The binder covered a patch of its target built from two helices, neighbouring strands and the loops between them, where greasy side chains sat among charged ones of both signs. The target was a phage tail assembly protein from an unclassified Paenibacillus, and the chain shown may be only one domain of it. The binder was a nanobody, a single antibody domain that reaches its target mainly through three loops, CDR1, CDR2 and CDR3.

Target sequence: MEEYKLSKPIEFDGKKIESLSLNLEGLSGTDIMLCEQEFRDRCRPGEIVELIEVNKLFLSILAARAAKVPFDVLGALSAKDFCRITVEVQAFLAP

Starting nanobody sequence: QVQLQESGGGLVQAGDSLRLSCAASGRWEDILVVGWFRQAPGKEREFVAASMAYEYYADSVKGRFTISRNNAKNTVYLQMNSLKPEDTAVYYCVASTGTDLFPRPGNEDKFYWGQGTQVTVSS

Backbone model:
Amino acid sequence: MEEYKLSKPIEFDGKKIESLSLNLEGLSGTDIMLCEQEFRDRCRPGEIVELIEVNKLFLSILAARAAKVPFDVLGALSAKDFCRITVEVQAFLAP
Amino acid sequence: QVQLQESGGGLVQAGDSLRLSCAASGRWEDILVVGWFRQAPGKEREFVAASMAYEYYADSVKGRFTISRNNAKNTVYLQMNSLKPEDTAVYYCVASTGTDLFPRPGNEDKFYWGQGTQVTVSS
């Protein structure tokens, strides 16, 4: 389990968030499939994504699930924090 | 699939407390979001509280209501203190397999709802 301290804390729905606990090791294959389904639901109709495991939207959904925070929290992060977190998730998925 | 059953509703006086319970059965391991919504007569269903890593509350209930969960029993609670006549509604337990706190067009099939329990607060 990895605690990621935000470089820029955020406020979401009245809650101040200063860190995210990314429990990537706790994700199951079912968790991954649920994230893929959610990713597909958010894509435009007919959109083709060749490499889902490097797609920022997919990685952010995975991050939200691993940290047990609402998806919109990921969109509220600073760009620096968002990119660092999604890179961490991408690295976890790498062969 | 997850099935949800609320209990603990009833008729109370303004200022009283009630504790709602929601027992879950089925594939609880897939659930990421748990929470409560309510619907007063003639109004749309509105958000009350949700729990993930953090707890989230509607402004109208902050400081009065507390969501909690007992993971060993797959049970969600809503402690409602300082009840007001405006809190009168059917309260629904909700659970979701997705990462959104709220239903919206496109994600409604990710949400599972209980039957609802009536809470009536007389003045």

Residues are numbered sequentially along each chain, not by an antibody scheme. Structures and effects alike were computed, never measured: each effect came from comparing how a structure prediction model scored the interfaces. Whether any of these designs binds in reality is unknown.

In the starting model, CDR1 placed Leu32 against the target's Arg65 and Lys68. CDR2 laid Met52, Tyr54 and Tyr56 over a greasy strip containing the target's Phe12, Ile17, Val69 and Pro70, with Lys15 and Lys68 beside it. CDR3 met the helices, where Thr99 hydrogen-bonded to the target's Glu38 and Phe71, and Asp100 paired with Arg42 while sitting close to the acidic Glu38 and Asp72. Each design below was built on the incumbent, the design then in the lead.

The first design carried three mutations: phenylalanine in place of Tyr56 in CDR2, and serine in place of Thr99 and histidine in place of Gly106 in CDR3. Tyr56 had rested on the target's Phe12 and Pro70, Thr99 had touched Glu38, Ala64, Arg65 and Phe71, and Gly106 had only grazed Asp41. The modelled interface improved, and this design became the incumbent. Phe56 kept its contacts and added Asp13, while Ser99 kept its hydrogen bonds but packed only against Phe71. Losing a hydroxyl among greasy neighbours may have suited position 56, though the three mutations cannot be separated.

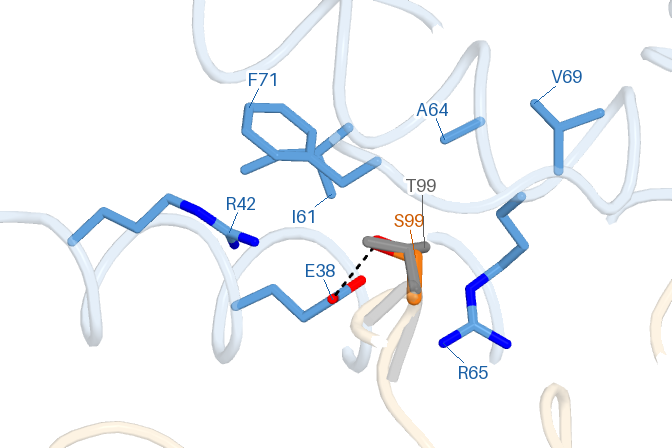
Serine in place of Thr99, with the old side chain in gray, the new one in orange and the target's Glu38, Arg42, Ile61, Ala64, Arg65, Val69 and Phe71 in blue. Dashes in these pictures mark polar contacts in a single prediction; the text follows the consensus of the predictions, so the two can differ.

The next design put glutamate in place of Ala53 in CDR2, and threonine in place of Ser99 and alanine in place of Pro105 in CDR3. Ala53 had shared a backbone hydrogen bond with the target's Lys68, and Pro105 had touched nothing steadily. This combination was predicted to diminish binding, so the incumbent stayed. Yet Glu53 kept the Lys68 contacts, and Thr99 recovered its packing on Glu38, Ala64 and Arg65. The contacts do not explain the loss.

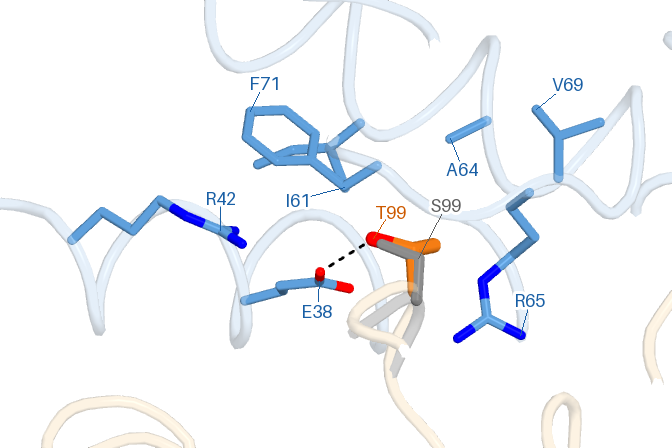
Threonine in place of Ser99, with the target's Glu38, Arg42, Ile61, Ala64, Arg65, Val69 and Phe71.

A single mutation followed in CDR3: arginine in place of His106, which had made only marginal contact with the target's Asp41. It brought a predicted gain and became the incumbent. The arginine side chain hydrogen-bonded to the backbone of the target's Asp41 and Cys43. A longer, positively charged side chain probably suited this acidic edge better, and here the effect belongs to one residue alone.

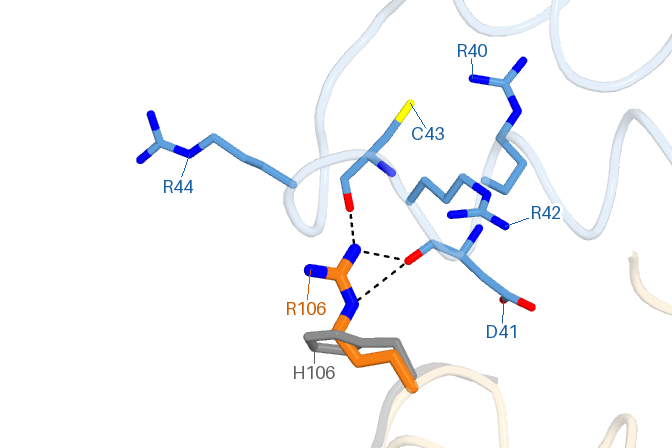
Arginine in place of His106, with the target's Arg40, Asp41, Arg42, Cys43 and Arg44.

Then came valine in place of Met52 and methionine in place of Tyr54, both in CDR2, with isoleucine in place of Thr97 in CDR3. Met52 had covered the target's Lys68, Val69 and Pro70; Tyr54 had packed on Lys15, Ile17 and Val69; Thr97 had offered a backbone hydrogen bond to Arg65. The modelled interface deteriorated badly, and the incumbent was kept. Val52 held its contacts and Ile97 even gained Leu34, but Met54 no longer reached Val69. Loss of the aromatic ring at 54 may have contributed, although the trio was tested only together.

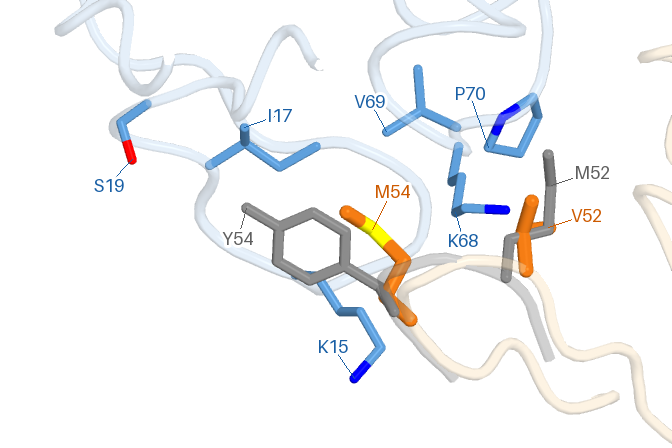
Valine in place of Met52 and methionine in place of Tyr54, with the target's Lys15, Ile17, Ser19, Lys68, Val69 and Pro70.

Another triple design placed valine for Asp30 in CDR1, and glutamate for Met52 and tyrosine for Ala53 in CDR2. Asp30 had leaned on the target's Leu34, while the other two had lined the stretch from Lys68 to Pro70. A large predicted loss resulted, leaving the incumbent in place. The model settled on no reliable placement for this variant, so its new contacts cannot be read. Putting a charge where Met52 had met Val69 and Pro70 was one plausible source of trouble.

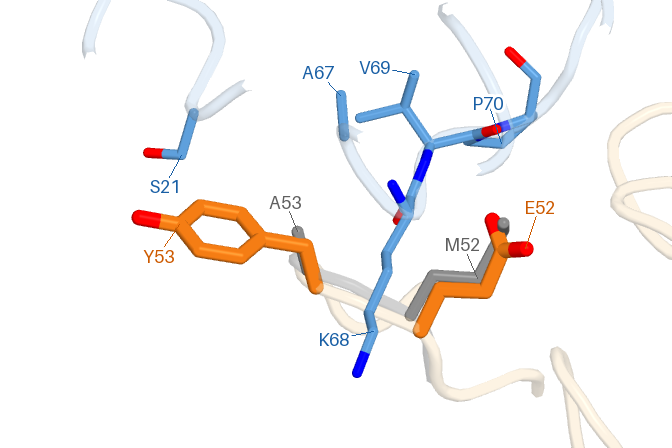
Glutamate in place of Met52 and tyrosine in place of Ala53, with the target's Ser21, Ala67, Lys68, Val69 and Pro70.

In CDR1, alanine in place of Leu32 was tested by itself. The leucine had packed against the target's Arg65 and Lys68, presumably against the carbon-rich parts of those long side chains. Binding was predicted to diminish sharply, and the incumbent was unchanged. Ala32 merely brushed Arg65 and lost Lys68 altogether. The likely reason was size: alanine is too short to fill the space leucine had filled.

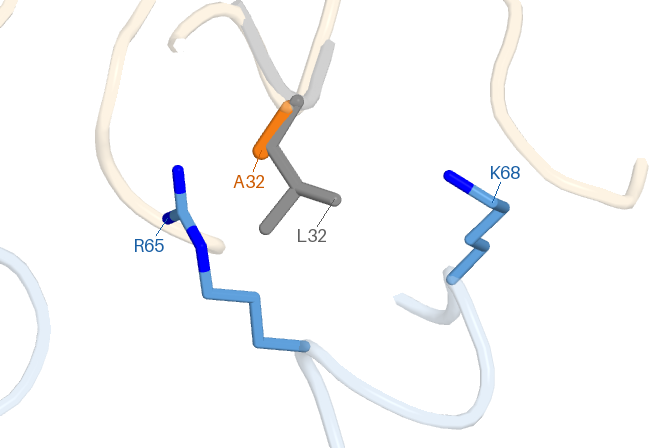
Alanine in place of Leu32, with the target's Arg65 and Lys68.

The following design combined isoleucine in place of Arg27 in CDR1, phenylalanine in place of Tyr57 in CDR2 and glutamate in place of Gly98 in CDR3. All three original residues had been peripheral, lying near the target's Thr30, Asp13 and Glu38 respectively. The computed result was a steep loss, and the incumbent held. Glu98 now packed on Glu38 and sat close to Asp41 as well, while Phe56 lost its contact with Asp13. Repulsion between negative charges probably hurt, but the other two mutations may have played a part.

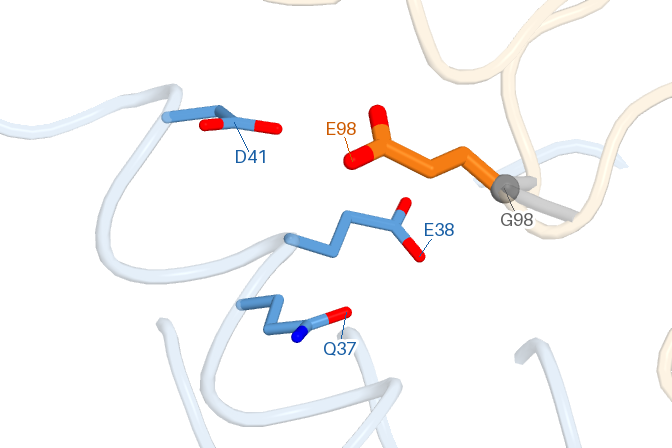
Glutamate in place of Gly98, with the target's Gln37, Glu38 and Asp41.

Four mutations came next: glutamate for Ala53 in CDR2, and threonine for Ser99, glutamate for Asp100 and tyrosine for Leu101 in CDR3. Before the change, Ala53 had met the target's Lys68, Ser99 had hydrogen-bonded to Glu38 and Phe71, Asp100 had paired with Arg42, and Leu101 had packed on Pro70. Together they were predicted to boost binding, and the design became the incumbent. Tyr101 reached Phe12 and Asp13 as well as Pro70, with a hydrogen bond to Asp13, and Thr99 regained its wider packing. Glu100 gave up the Arg42 pairing. An aromatic ring with a polar tip seems apt for position 101, but the gain belongs to the set, and two of its members had also appeared in the losing Pro105 design.

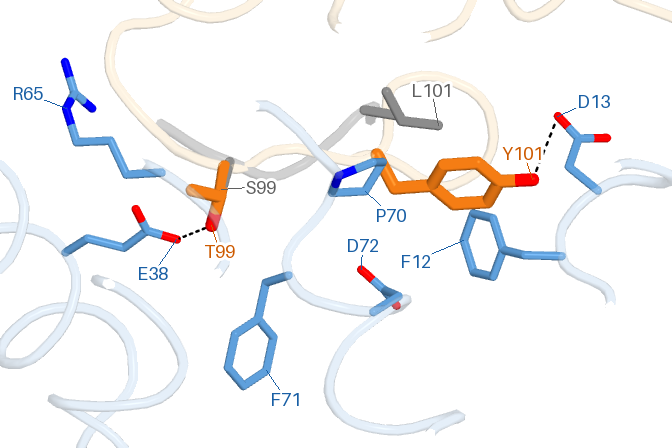
Threonine in place of Ser99 and tyrosine in place of Leu101, with the target's Phe12, Asp13, Glu38, Arg65, Pro70, Phe71 and Asp72.

On this new background, one design had valine in place of Asp30 in CDR1, with asparagine in place of Gly98 and arginine in place of Asn107 in CDR3. Asp30 had packed on the target's Leu34 and given a backbone hydrogen bond to Arg65; Gly98 and Asn107 had made only light contact with Glu38 and Asp41. The modelled interface deteriorated greatly, so the incumbent survived. Val30 kept both contacts, Asn98 packed on Glu38, and Arg107 even formed a salt bridge with Asp41. Local contacts therefore do not account for the loss.

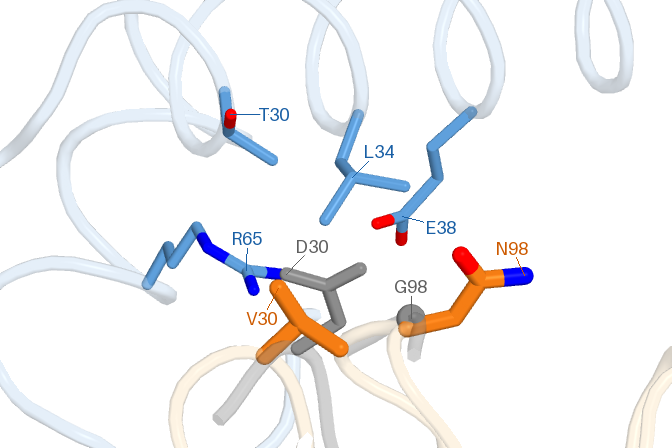
Valine in place of Asp30 and asparagine in place of Gly98, with the target's Thr30, Leu34, Glu38 and Arg65.

A broader design swapped in glycine for Leu32 in CDR1, methionine for Phe56 in CDR2, and methionine for Tyr101 and aspartate for Asn107 in CDR3. Phe56 had by then packed on the target's Phe12, Asp13, Lys15 and Pro70, and Tyr101 on Phe12, Asp13 and Pro70. The predicted loss was large; the incumbent stayed. With no dependable placement from the model, new contacts could not be assigned. The set removed the bulk of Leu32 and two aromatic rings at once, which probably left the greasy strip poorly covered.

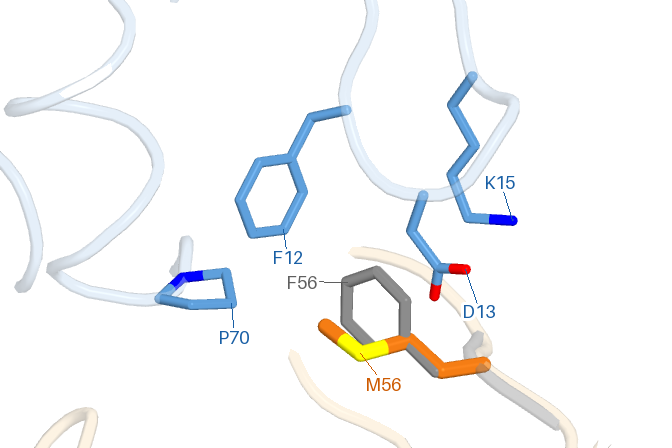
Methionine in place of Phe56, laid onto the earlier design's pose, with the target's Phe12, Asp13, Lys15 and Pro70.

Next, tyrosine replaced Leu32 in CDR1, phenylalanine replaced Tyr54 in CDR2 and leucine replaced Tyr101 in CDR3. Those residues had packed, in turn, on the target's Arg65 and Lys68; on Lys15, Ile17 and Val69; and on Phe12, Asp13 and Pro70. Binding was again predicted to fall heavily, and the incumbent remained. The model gave no trustworthy placement, so the contacts cannot say which mutation mattered. Leucine at 101 could not have supplied the hydrogen bond Tyr101 had made to Asp13.

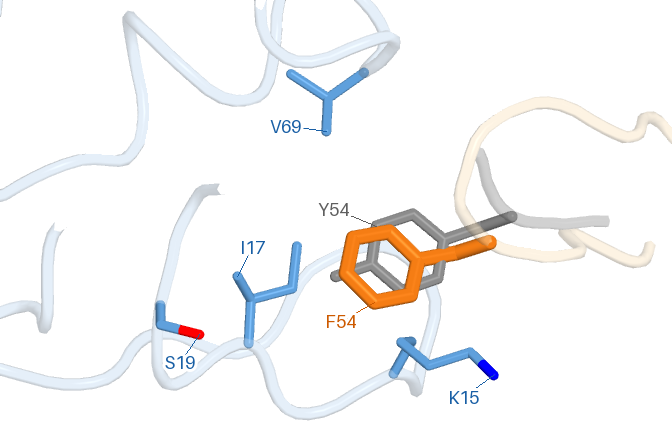
Phenylalanine in place of Tyr54, with the target's Lys15, Ile17, Ser19 and Val69.

The design after that had alanine in place of Glu53 in CDR2, plus histidine for Thr97, serine for Gly98 and serine for Arg106 in CDR3. Arg106 had formed a salt bridge with the target's Asp41 and packed on Arg42; Thr97 had touched Leu34. A severe predicted loss left the incumbent standing. Ala53 kept the Lys68 contacts and Ser98 gained a hydrogen bond to Glu38, but His97 lost Leu34 and Ser106 touched nothing steadily. Removing the positive charge opposite Asp41 was a likely contributor, not a proven one.

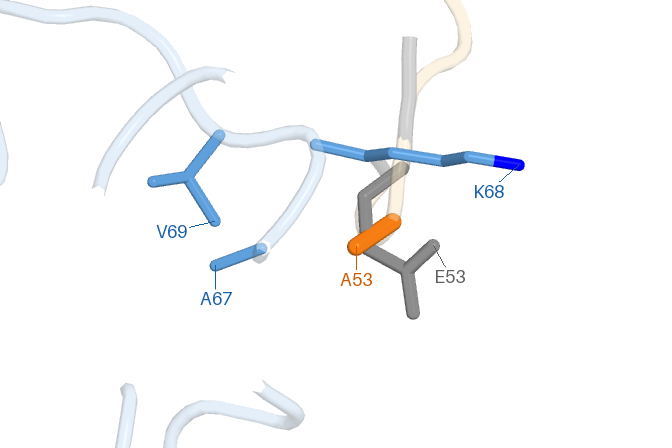
Alanine in place of Glu53, with the target's Ala67, Lys68 and Val69.

Methionine in place of Phe56 in CDR2 was then examined alone. The phenylalanine had packed on the target's Phe12, Asp13, Lys15 and Pro70. The modelled interface deteriorated markedly, and the incumbent was retained. Met56 only skimmed Asp13. Since methionine is also greasy, the flat aromatic ring itself probably mattered here.

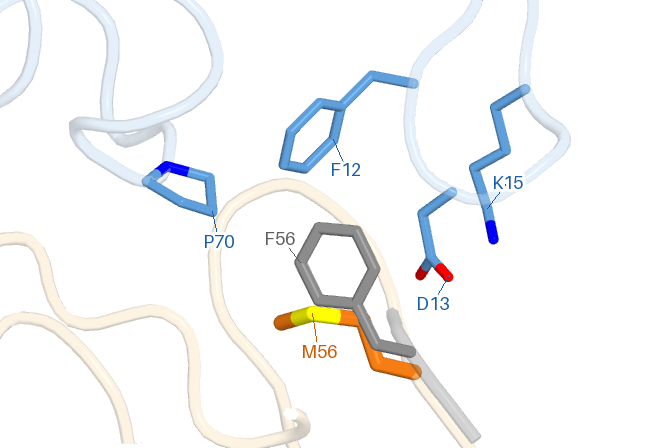
Methionine in place of Phe56, with the target's Phe12, Asp13, Lys15 and Pro70.

Another set comprised leucine for Tyr54 in CDR2, with serine for Thr97, phenylalanine for Tyr101 and tyrosine for Asn107 in CDR3. Tyr54 had covered the target's Lys15, Ile17 and Val69, and Tyr101 had added its hydrogen bond to Asp13. The outcome was a large predicted loss, with no change of incumbent. Leu54 kept only Lys15, and Phe101 kept its packing but not the hydrogen bond. Tyr107 gained contacts with Asp41 and Arg42, evidently without compensating. The smaller, non-aromatic side chain at 54 may have been costly.

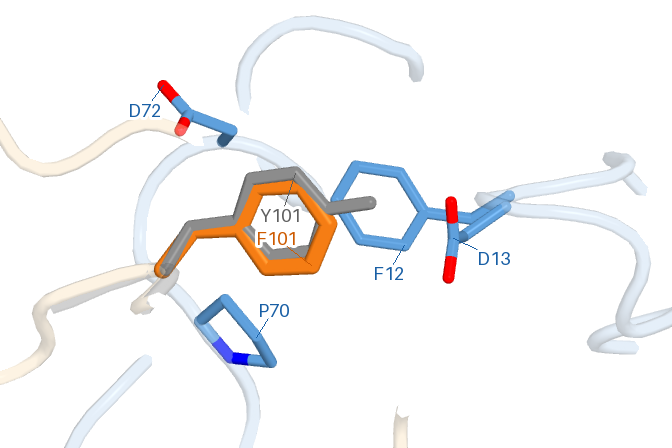
Phenylalanine in place of Tyr101, with the target's Phe12, Asp13, Pro70 and Asp72.

Then phenylalanine replaced Tyr54 and glycine replaced Glu55 in CDR2, while tryptophan replaced Tyr101 in CDR3. Glu55 had contributed a backbone hydrogen bond to the target's Lys15. Binding was predicted to weaken greatly, and the incumbent kept its place. Phe54 lost Val69, Gly55 lost the hydrogen bond, and Trp101 packed on Pro70 alone. New salt bridges from Glu100 to Arg42 and from Arg104 to Asp72 did not offset this. At 101, extra aromatic size apparently did not replace tyrosine's fit, though the mutations were not separated.

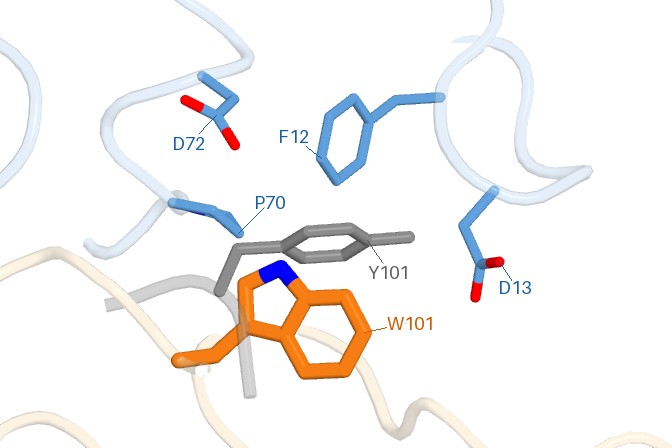
Tryptophan in place of Tyr101, with the target's Phe12, Asp13, Pro70 and Asp72.

Position 101 in CDR3 was also changed alone, with glutamate in place of Tyr101 and its contacts to the target's Phe12, Asp13 and Pro70. The predicted loss was large, and the incumbent was not displaced. Glu101 made no steady contact, and CDR1 lost Asp30's contacts with Leu34 and Arg65. A negative charge was probably unwelcome beside Asp13 and greasy Phe12 and Pro70.

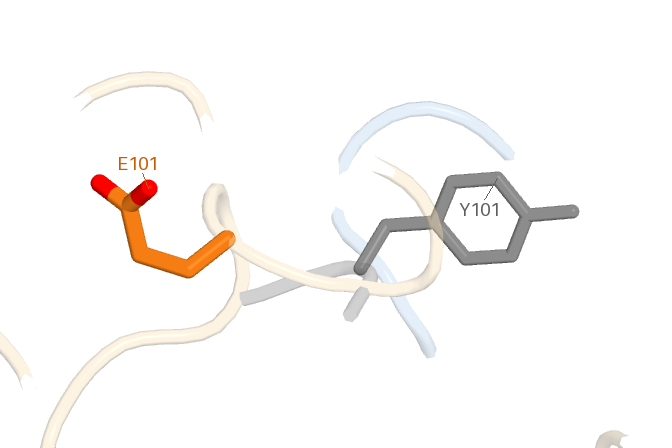
Glutamate in place of Tyr101, with the old binder laid onto the new pose and no target residue close enough to be drawn.

One more CDR3 design had isoleucine in place of Thr99, leucine in place of Tyr101 and leucine in place of Pro103. Thr99 had hydrogen-bonded to the target's Glu38 and Phe71, and Pro103 had lightly touched Asp13. The modelled interface deteriorated strongly, and the incumbent endured. No reliable placement emerged. Isoleucine has no side-chain hydroxyl with which to hydrogen-bond to Glu38, a plausible part of the loss.

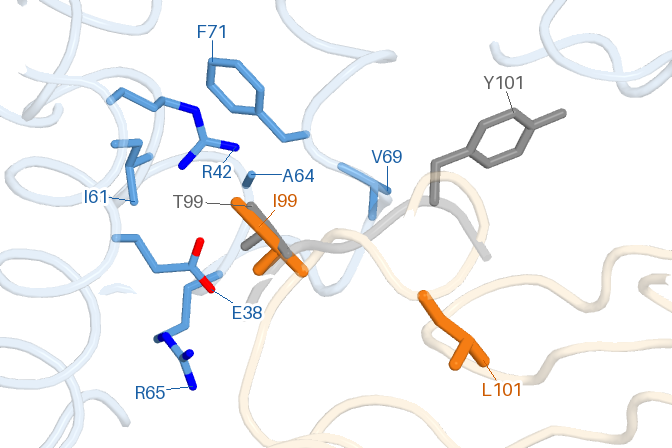
Isoleucine in place of Thr99 and leucine in place of Tyr101, with the target's Glu38, Arg42, Ile61, Ala64, Arg65, Val69 and Phe71.

The overall best was therefore the four-mutation design with Glu53, Thr99, Glu100 and Tyr101, which also carried Phe56 and Arg106 from earlier rounds. Its modelled interface was confident, with a large predicted gain over the start.

Final nanobody sequence: QVQLQESGGGLVQAGDSLRLSCAASGRWEDILVVGWFRQAPGKEREFVAASMEYEFYADSVKGRFTISRNNAKNTVYLQMNSLKPEDTAVYYCVASTGTEYFPRPRNEDKFYWGQGTQVTVSS

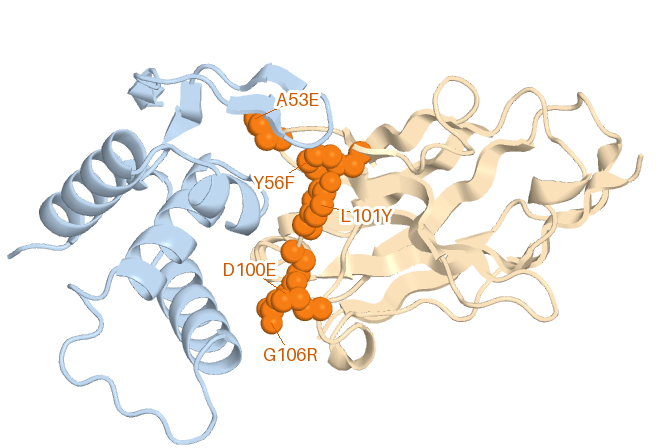
The whole final complex, with the target in pale blue, the binder in pale orange and the side chains that differ from the start as orange spheres.

Taken together, the predictions favored a binder that covers this target's greasy strip with well-fitted side chains and meets its charges with opposite ones. The clearest evidence came from single mutations. Position 32 wanted a leucine-sized greasy side chain against Arg65 and Lys68, since alanine was too small. Position 56 wanted an aromatic ring over Phe12 and Pro70, since methionine failed there. Position 101 did not tolerate glutamate, and tyrosine, able to pack and to hydrogen-bond to Asp13, was the favored choice; phenylalanine, tryptophan, leucine and methionine appeared only in losing combinations. Position 106 favored arginine near Asp41.

Other lessons are more tentative. Tyrosine at 54 looked worth keeping over Lys15, Ile17 and Val69, as did methionine at 52 over Lys68, Val69 and Pro70, but their replacements were never tested alone. At 99, a small side chain with a hydroxyl kept the hydrogen bonds to Glu38; serine and threonine each featured in a gain, while isoleucine appeared only in a loss. Glycine at 98 was best left alone, because glutamate, asparagine and serine all came in losing sets. Position 53 remains unresolved, as alanine and glutamate made the same contacts with Lys68. What to avoid, then, is added negative charge near Glu38, Asp41 and Asp13, shrinkage at 32, and loss of the aromatic ring at 56. A new contact was no guarantee either: several designs gained hydrogen bonds or salt bridges and were still predicted to bind less well.